Target sequence, UPF0102 protein BLM37_03420 from unclassified Candidatus Gracilibacteria: MANISKNIGDVGEDIAARFLESKGYEILEKNFRVRGGEIDLIAKKEEKYFFVEVKFRKNSDFSHPLELFDFRKAKPFMRTFFEYISEKNIDEDDCQIDLIGILPTESGYRIFHKKSVEIDFENLHL

Starting binder sequence, a nanobody (VHH): QVKLQESGGGLVQPGGSLRLSCASSVPIFSYYNMGWYRQAPGKQRELVAGIDSDGSTDYADSVKGRFTISRDDAKNTVFLQMNSLTTEDTAVYYCNAILFTLRGNRKYWGQGTQVTVSS

This is the structural model for those sequences.
Amino acid sequence: MANISKNIGDVGEDIAARFLESKGYEILEKNFRVRGGEIDLIAKKEEKYFFVEVKFRKNSDFSHPLELFDFRKAKPFMRTFFEYISEKNIDEDDCQIDLIGILPTESGYRIFHKKSVEIDFENLHL
Amino acid sequence: QVKLQESGGGLVQPGGSLRLSCASSVPIFSYYNMGWYRQAPGKQRELVAGIDSDGSTDYADSVKGRFTISRDDAKNTVFLQMNSLTTEDTAVYYCNAILFTLRGNRKYWGQGTQVTVSS
Repeated sequence: MANISKNIGDVGEDIAARFLESKGYEILEKNFRVRGGEIDLIAKKEEKYFFVEVKFRKNSDFSHPLELFDFRKAKPFMRTFFEYISEKNIDEDDCQIDLIGILPTESGYRIFHKKSVEIDFENLHL
Repeated sequence: QVKLQESGGGLVQPGGSLRLSCASSVPIFSYYNMGWYRQAPGKQRELVAGIDSDGSTDYADSVKGRFTISRDDAKNTVFLQMNSLTTEDTAVYYCNAILFTLRGNRKYWGQGTQVTVSS
């Protein structure tokens, strides 16, 4: 028997990946890391690329899973984003940044998908 | 078990409208992501529109602006309003429900309803 141990973060990313796949996305990367940053999921649909932060919550404040893409956490994310698109020669105009929030329910998981999160580029130059 | 029943299909002229309904045997709000798929002769089944448990919607590019998915949680029913129909919209339309669980997805399909757009 193969023993596969998953922590809570891996579970959330797996659910988010299956959610995106159900919508026709192709998952390109899970936990893509560079020095000083990481992105939870990178996906593709048609000719667009999606860079996804996954937030997994255990309790009833699900109205807040998408509350913040904290600008302080945005810098490592954006560093990773720019390194990935540079390495893969991807046009920034073909990219989109999304949030996925996941909250358990009695029967399964409820998933919130906030598309096209805007990030303030001016704070990233510092 | 979730049972899904589509209705509202039929024959319509180009430029016309139809409203499809999908009734569920169980409550669908808050737990299931619902969707409409279609399959034209000789083609693969494709996602047309989805409505997630949080109310968010998605559309295939080919139907954006013409089709609207909605739900009535009190009636356990999902709708697809189809406007400005063309012959390219001719297909069997299927209702789908997905529950995301720890170990995998539970998927449920209706039997389908025929939509035919023809002069």

The site spans a target helix carrying Arg18, Phe19, Ser22 and Lys23, a strand including Tyr109 to Phe112, and the loop from Thr105 to Gly108. In the starting nanobody, CDR1 lies against the loop, CDR2 meets the helix and strand, and CDR3 touches all three. Residues are numbered sequentially along each chain, without an antibody numbering scheme. All structures here are computed, and their effects on binding are predictions rather than measurements. Each variant is made from, and compared with, the working design, the best sequence up to that point.

The first variant combines S30G in CDR1 with T101S in CDR3 and is predicted to impair binding severely. Binder Ser30 only grazes target Thr105 and Arg110, while binder Thr101 hydrogen-bonds through its backbone to target Arg18. The variant cannot be placed reliably on the target. Either mutation could loosen its loop, but their effects are not separated.

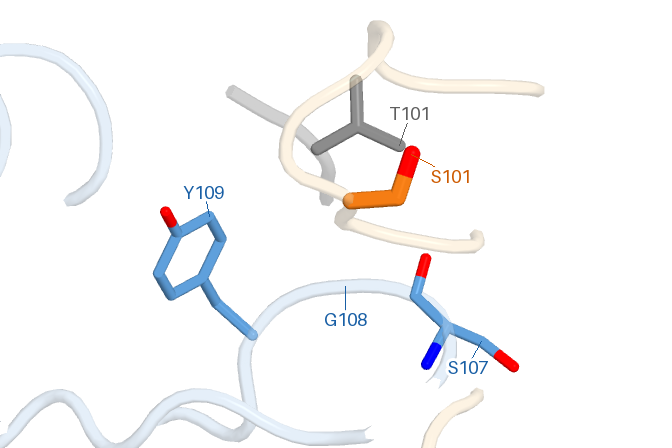
T101S laid onto the earlier pose near target Ser107, Gly108 and Tyr109, with the old side chain gray, the new one orange and target residues blue. The close-ups each come from a single predicted structure, whose polar contacts are dashed; a bond that most other predictions lack is treated as absent in the text.

Pairing T101I with L102V in CDR3 is also predicted to impair binding greatly. The original residues hydrogen-bond to target Arg18 through their backbones, and no dependable complex emerges after the change. Side chains influence backbone shape, so the new ones may disfavor the conformation that holds this arginine.

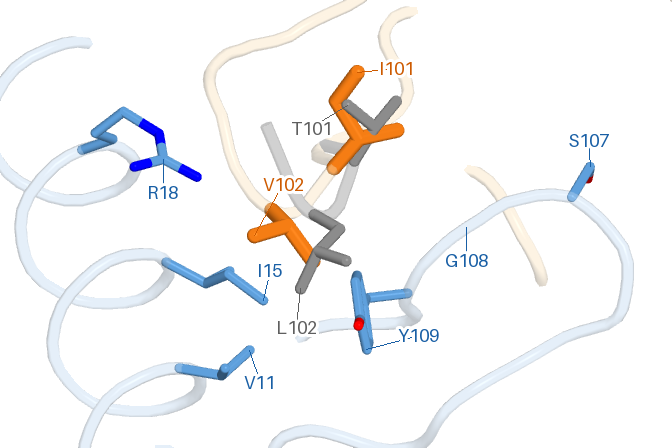
T101I and L102V with target Val11, Ile15, Arg18 and Ser107 to Tyr109.

D58T, in CDR2, is predicted to impair binding sharply. Binder Asp58 forms salt bridges with target Lys23 and Lys115. Neutral threonine cannot replace that charge pairing, which may be why the nanobody's position becomes uncertain.

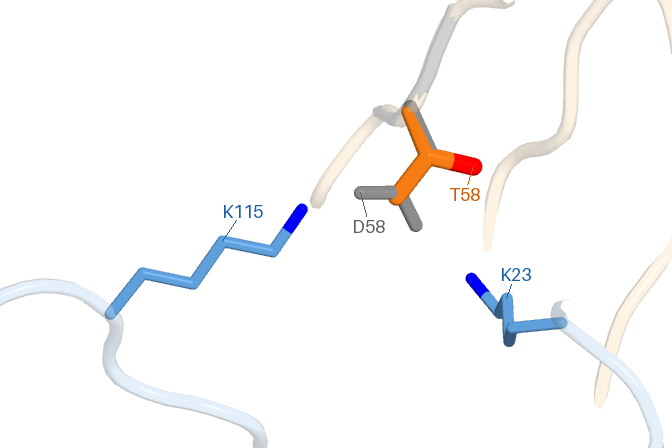
D58T overlaid on the earlier pose beside target Lys23 and Lys115.

With S53T in CDR2 and L102R in CDR3, predicted binding is essentially unchanged. Binder Thr53 hydrogen-bonds to target Arg110, as the serine did through its backbone. Binder Arg102 retains the backbone bond to target Arg18 and adds packing against target Val11, while binder Asp52 loses contact with target Phe19. The gain and loss may cancel, and the starting sequence remains the working design.

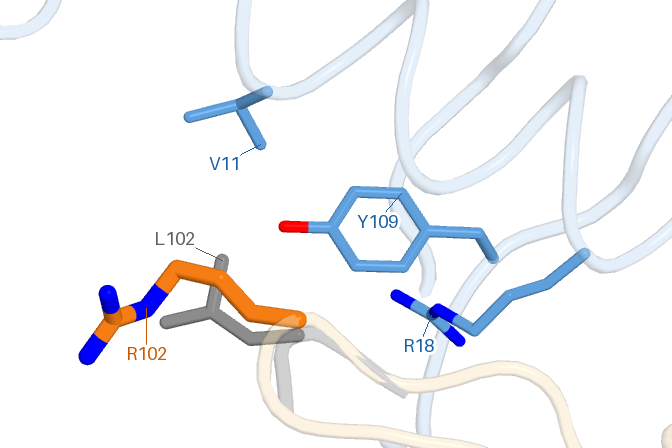
L102R with target Val11, Arg18 and Tyr109.

The CDR3 mutation G104W is predicted to impair binding heavily. The backbone of binder Gly104 hydrogen-bonds to target Arg18, whereas the tryptophan variant has no well-defined placement. There may be too little room for an indole ring, or the turn may need backbone angles that favor glycine.

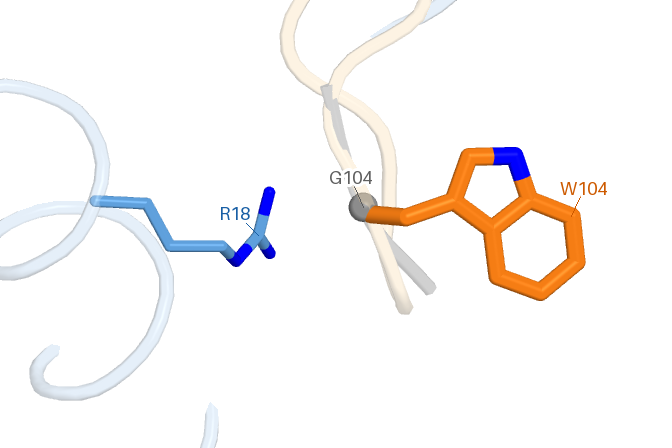
G104W next to target Arg18.

Together, D54N in CDR2 and T101S in CDR3 are predicted to impair binding by a wide margin. Binder Asp54 rests on target Phe112, and the backbone of binder Thr101 bonds to target Arg18. The new complex is too uncertain to read contacts from. T101S recurs from the first variant and is a plausible cause, but removing the charge at position 54 could also matter.

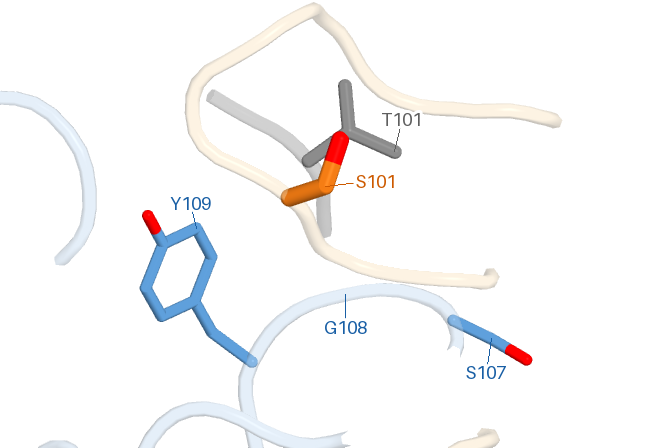
T101S superimposed on the earlier pose, with target Ser107, Gly108 and Tyr109.

L99F enlarges a CDR3 side chain and is predicted to impair binding strongly. Binder Leu99 lies against target Ser107, and with phenylalanine the nanobody finds no convincing fit. A rigid aromatic ring may be hard to accommodate beside this target loop.

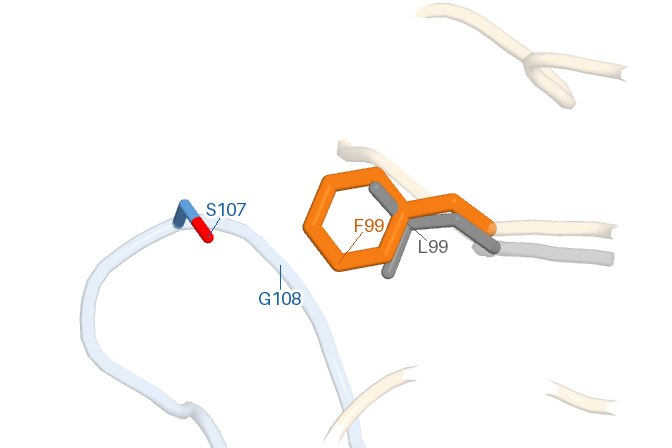
L99F beside target Ser107 and Gly108.

A variant carrying D52I in CDR2 and F100D in CDR3 is predicted to impair binding drastically. Binder Asp52 touches target Phe19 and forms a salt bridge with target Lys23. Binder Phe100 nestles among target Phe19, Ser22 and Ile111, its backbone bonded to that of target Tyr109. The pair removes a complementary charge and puts a carboxylate at a largely nonpolar patch. Either could explain the lack of a reliable complex.

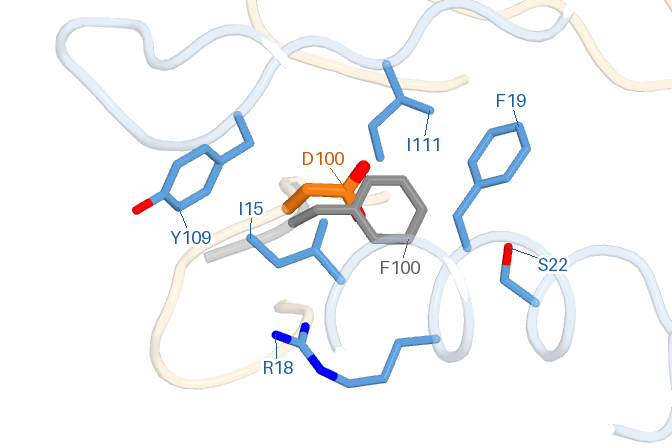
F100D laid onto the earlier pose among target Ile15, Arg18, Phe19, Ser22, Tyr109 and Ile111.

D52E lengthens that CDR2 acid by a methylene group and is predicted to impair binding severely. The aspartate's contacts with target Phe19 and Lys23 give way to an unresolved interface. Since the charge is preserved, side-chain reach or local loop shape probably matters here.

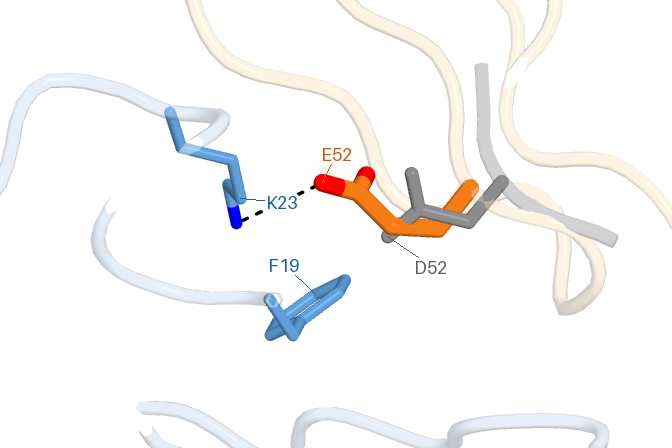
D52E with target Phe19 and Lys23.

Combining I28T in CDR1 with L102Q in CDR3 is predicted to improve binding. Binder Ile28 has no persistent contact, but threonine brings a hydroxyl and hydrogen-bonds to target Ser107. Binder Gln102 lies against target Val11, though the leucine's backbone bond to target Arg18 is absent from this model. Packing also appears between binder Tyr31 and target Arg110, binder Leu99 and target Gly108, and binder Phe100 and target Arg18, while binder Asp52 leaves target Phe19. This comparison cannot divide the credit, and both mutations enter the working design.

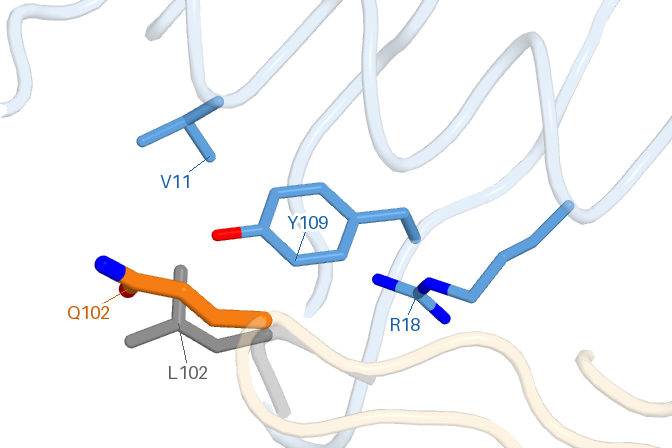
L102Q with target Val11, Arg18 and Tyr109.

The reversion T28I, together with K107E in CDR3, is predicted to impair binding. Isoleucine gives up the hydrogen bond to target Ser107, and binder Tyr31 loses a contact with target Glu106. Neither lysine nor glutamate at binder position 107 steadily touches the target. The contacts point toward the reversion, although the charge reversal could contribute.

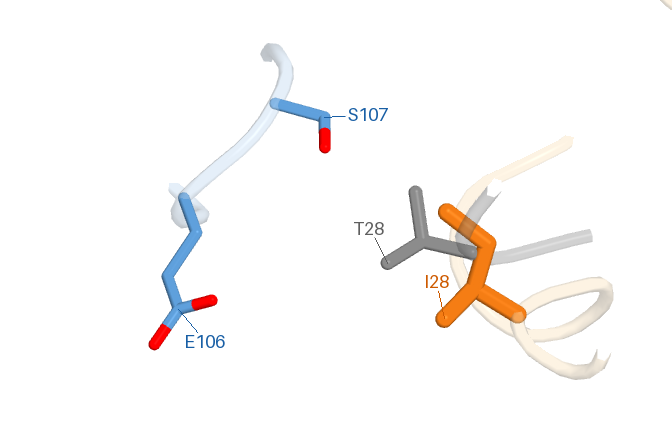
T28I near target Glu106 and Ser107.

In CDR2, S53D is predicted to impair binding greatly. Binder Ser53 bonds to target Arg110 through its backbone. An acid might seem a good partner for arginine, yet the variant has no trustworthy placement, and the contacts do not explain why.

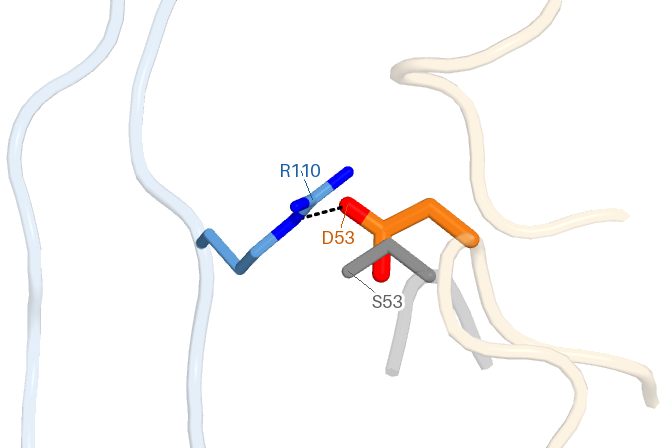
S53D beside target Arg110.

Changing CDR3 by F100S is predicted to impair binding drastically. In the working design, Phe100 packs against target Arg18, Phe19, Ser22 and Ile111. Serine could in principle keep the backbone bond to target Tyr109, but no clear binding arrangement survives. Losing the ring's broad nonpolar surface is the likely cause.

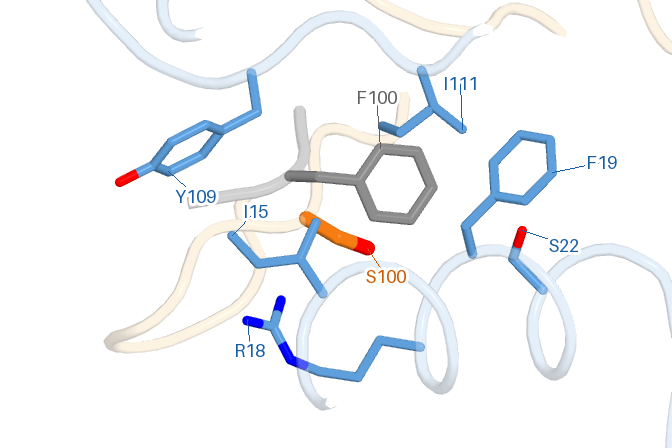
F100S overlaid on the earlier pose with target Ile15, Arg18, Phe19, Ser22, Tyr109 and Ile111.

Nearby in CDR3, I98S is predicted to impair binding sharply. Binder Ile98 merely brushes target Ser22, and serine makes no lasting contact. The changes spread, however: binder Thr28 loses its bond to target Ser107, and binder Tyr31 and Phe100 lose packing on target Glu106 and Ser22, respectively. A new bond from binder Arg106 to the backbone of target Ser107 does not appear to compensate. The isoleucine may support the shape of the binding loops.

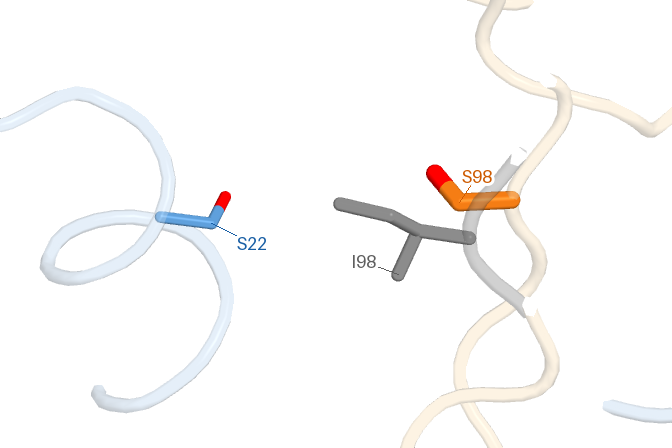
I98S with target Ser22.

When T28I is paired with S53Y, the mutations are predicted to impair binding. Binder position 28 again loses its bond to target Ser107, while position 53 trades its backbone bond to target Arg110 for packing on that arginine and target Phe112. The backbone of binder Ser30 picks up target Arg110, binder Tyr31 shifts from target Glu106 and Arg110 to Ser107, and binder Leu99 leaves target Gly108. Both variants restoring Ile28 fare worse, which suggests that threonine is useful, though neither isolates it.

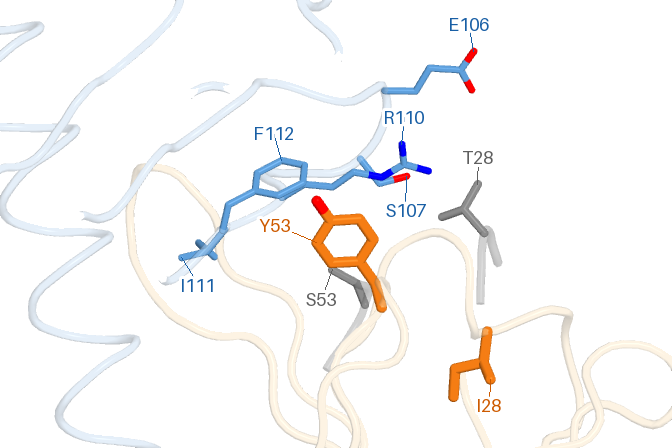
T28I and S53Y with target Glu106, Ser107, Arg110, Ile111 and Phe112.

Y31E, in CDR1, is predicted to improve binding greatly. Binder Tyr31 packs against target Thr105, Glu106 and Arg110. Glutamate instead lies along target Thr105 to Ser107, hydrogen-bonding to Thr105 and to the backbone of Glu106, Ser107 and Gly108. A carboxylate is well suited to a loop's backbone NH groups, and these bonds probably outweigh repulsion from nearby target Glu106. Binder Thr28 also gains packing on target Ser107. Target Arg110 now bonds to the backbone of binder Ser30, and to the side chain of binder Ser53 in place of its backbone. Y31E joins the working design.

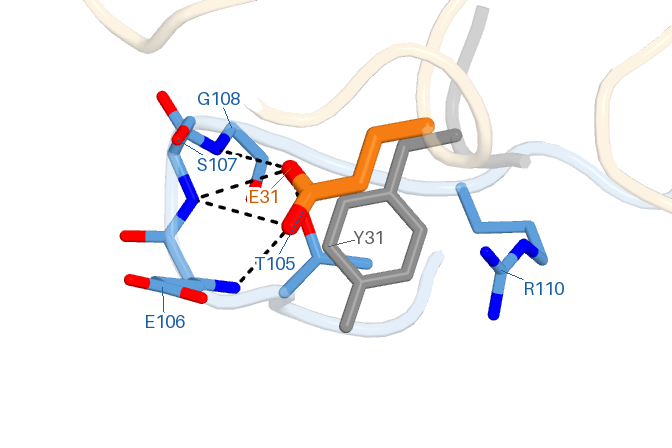
Y31E with target Thr105 to Gly108 and Arg110.

The CDR3 mutation F100Q is predicted to impair binding severely. Phenylalanine's packing between the target helix and strand gives way to a complex that cannot be modelled with confidence. Glutamine is larger than serine but still polar, so the results with both suggest that this patch needs a bulky nonpolar group.

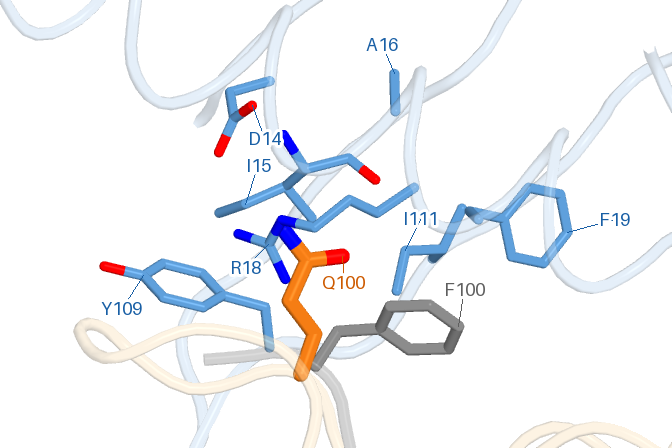
F100Q laid onto the earlier pose near target Ile15, Arg18, Phe19, Tyr109 and Ile111.

The best design overall carries I28T, Y31E and L102Q. Its interface is modelled with confidence, and together these mutations are predicted to improve binding greatly over the start.

Final binder sequence: QVKLQESGGGLVQPGGSLRLSCASSVPTFSEYNMGWYRQAPGKQRELVAGIDSDGSTDYADSVKGRFTISRDDAKNTVFLQMNSLTTEDTAVYYCNAILFTQRGNRKYWGQGTQVTVSS

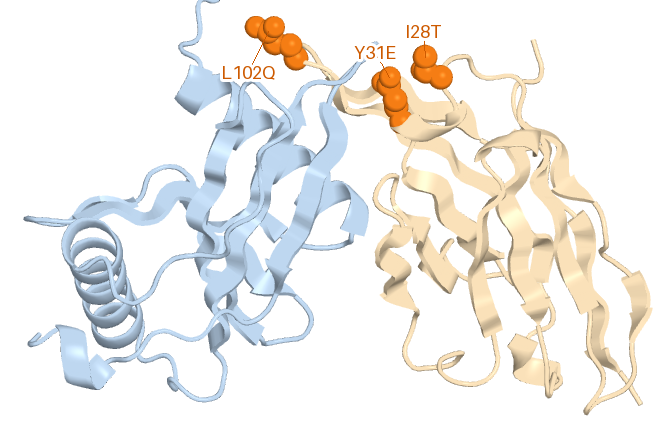
The whole final complex, with the target pale blue, the binder pale orange and the side chains from I28T, Y31E and L102Q as orange spheres.

The predictions favor a binder with a hydrophobic anchor flanked by well-placed polar groups. Binder Phe100 supplies the anchor against target Arg18, Phe19, Ser22 and Ile111. Glutamate at binder position 31 gives the clearest gain, apparently by engaging the backbone of the target's Thr105 to Gly108 loop, and a small hydroxyl side chain at 28 probably helps. In CDR2, the models favor aspartates at 52 and 58 facing target Lys23, and serine or perhaps threonine at 53 facing target Arg110. The CDR3 backbone at 101, 102 and 104, along with binder Asn105, holds target Arg18. Position 102 accepts long polar side chains that reach target Val11.

The predictions argue against polar replacements for binder Phe100, added bulk at Leu99 or Gly104, and shrinking Ile98 to serine. They also disfavor lengthening Asp52, replacing Asp58 with a neutral residue, or placing aspartate at 53. Binder Thr101 is safest retained, although the evidence there comes only from paired mutations.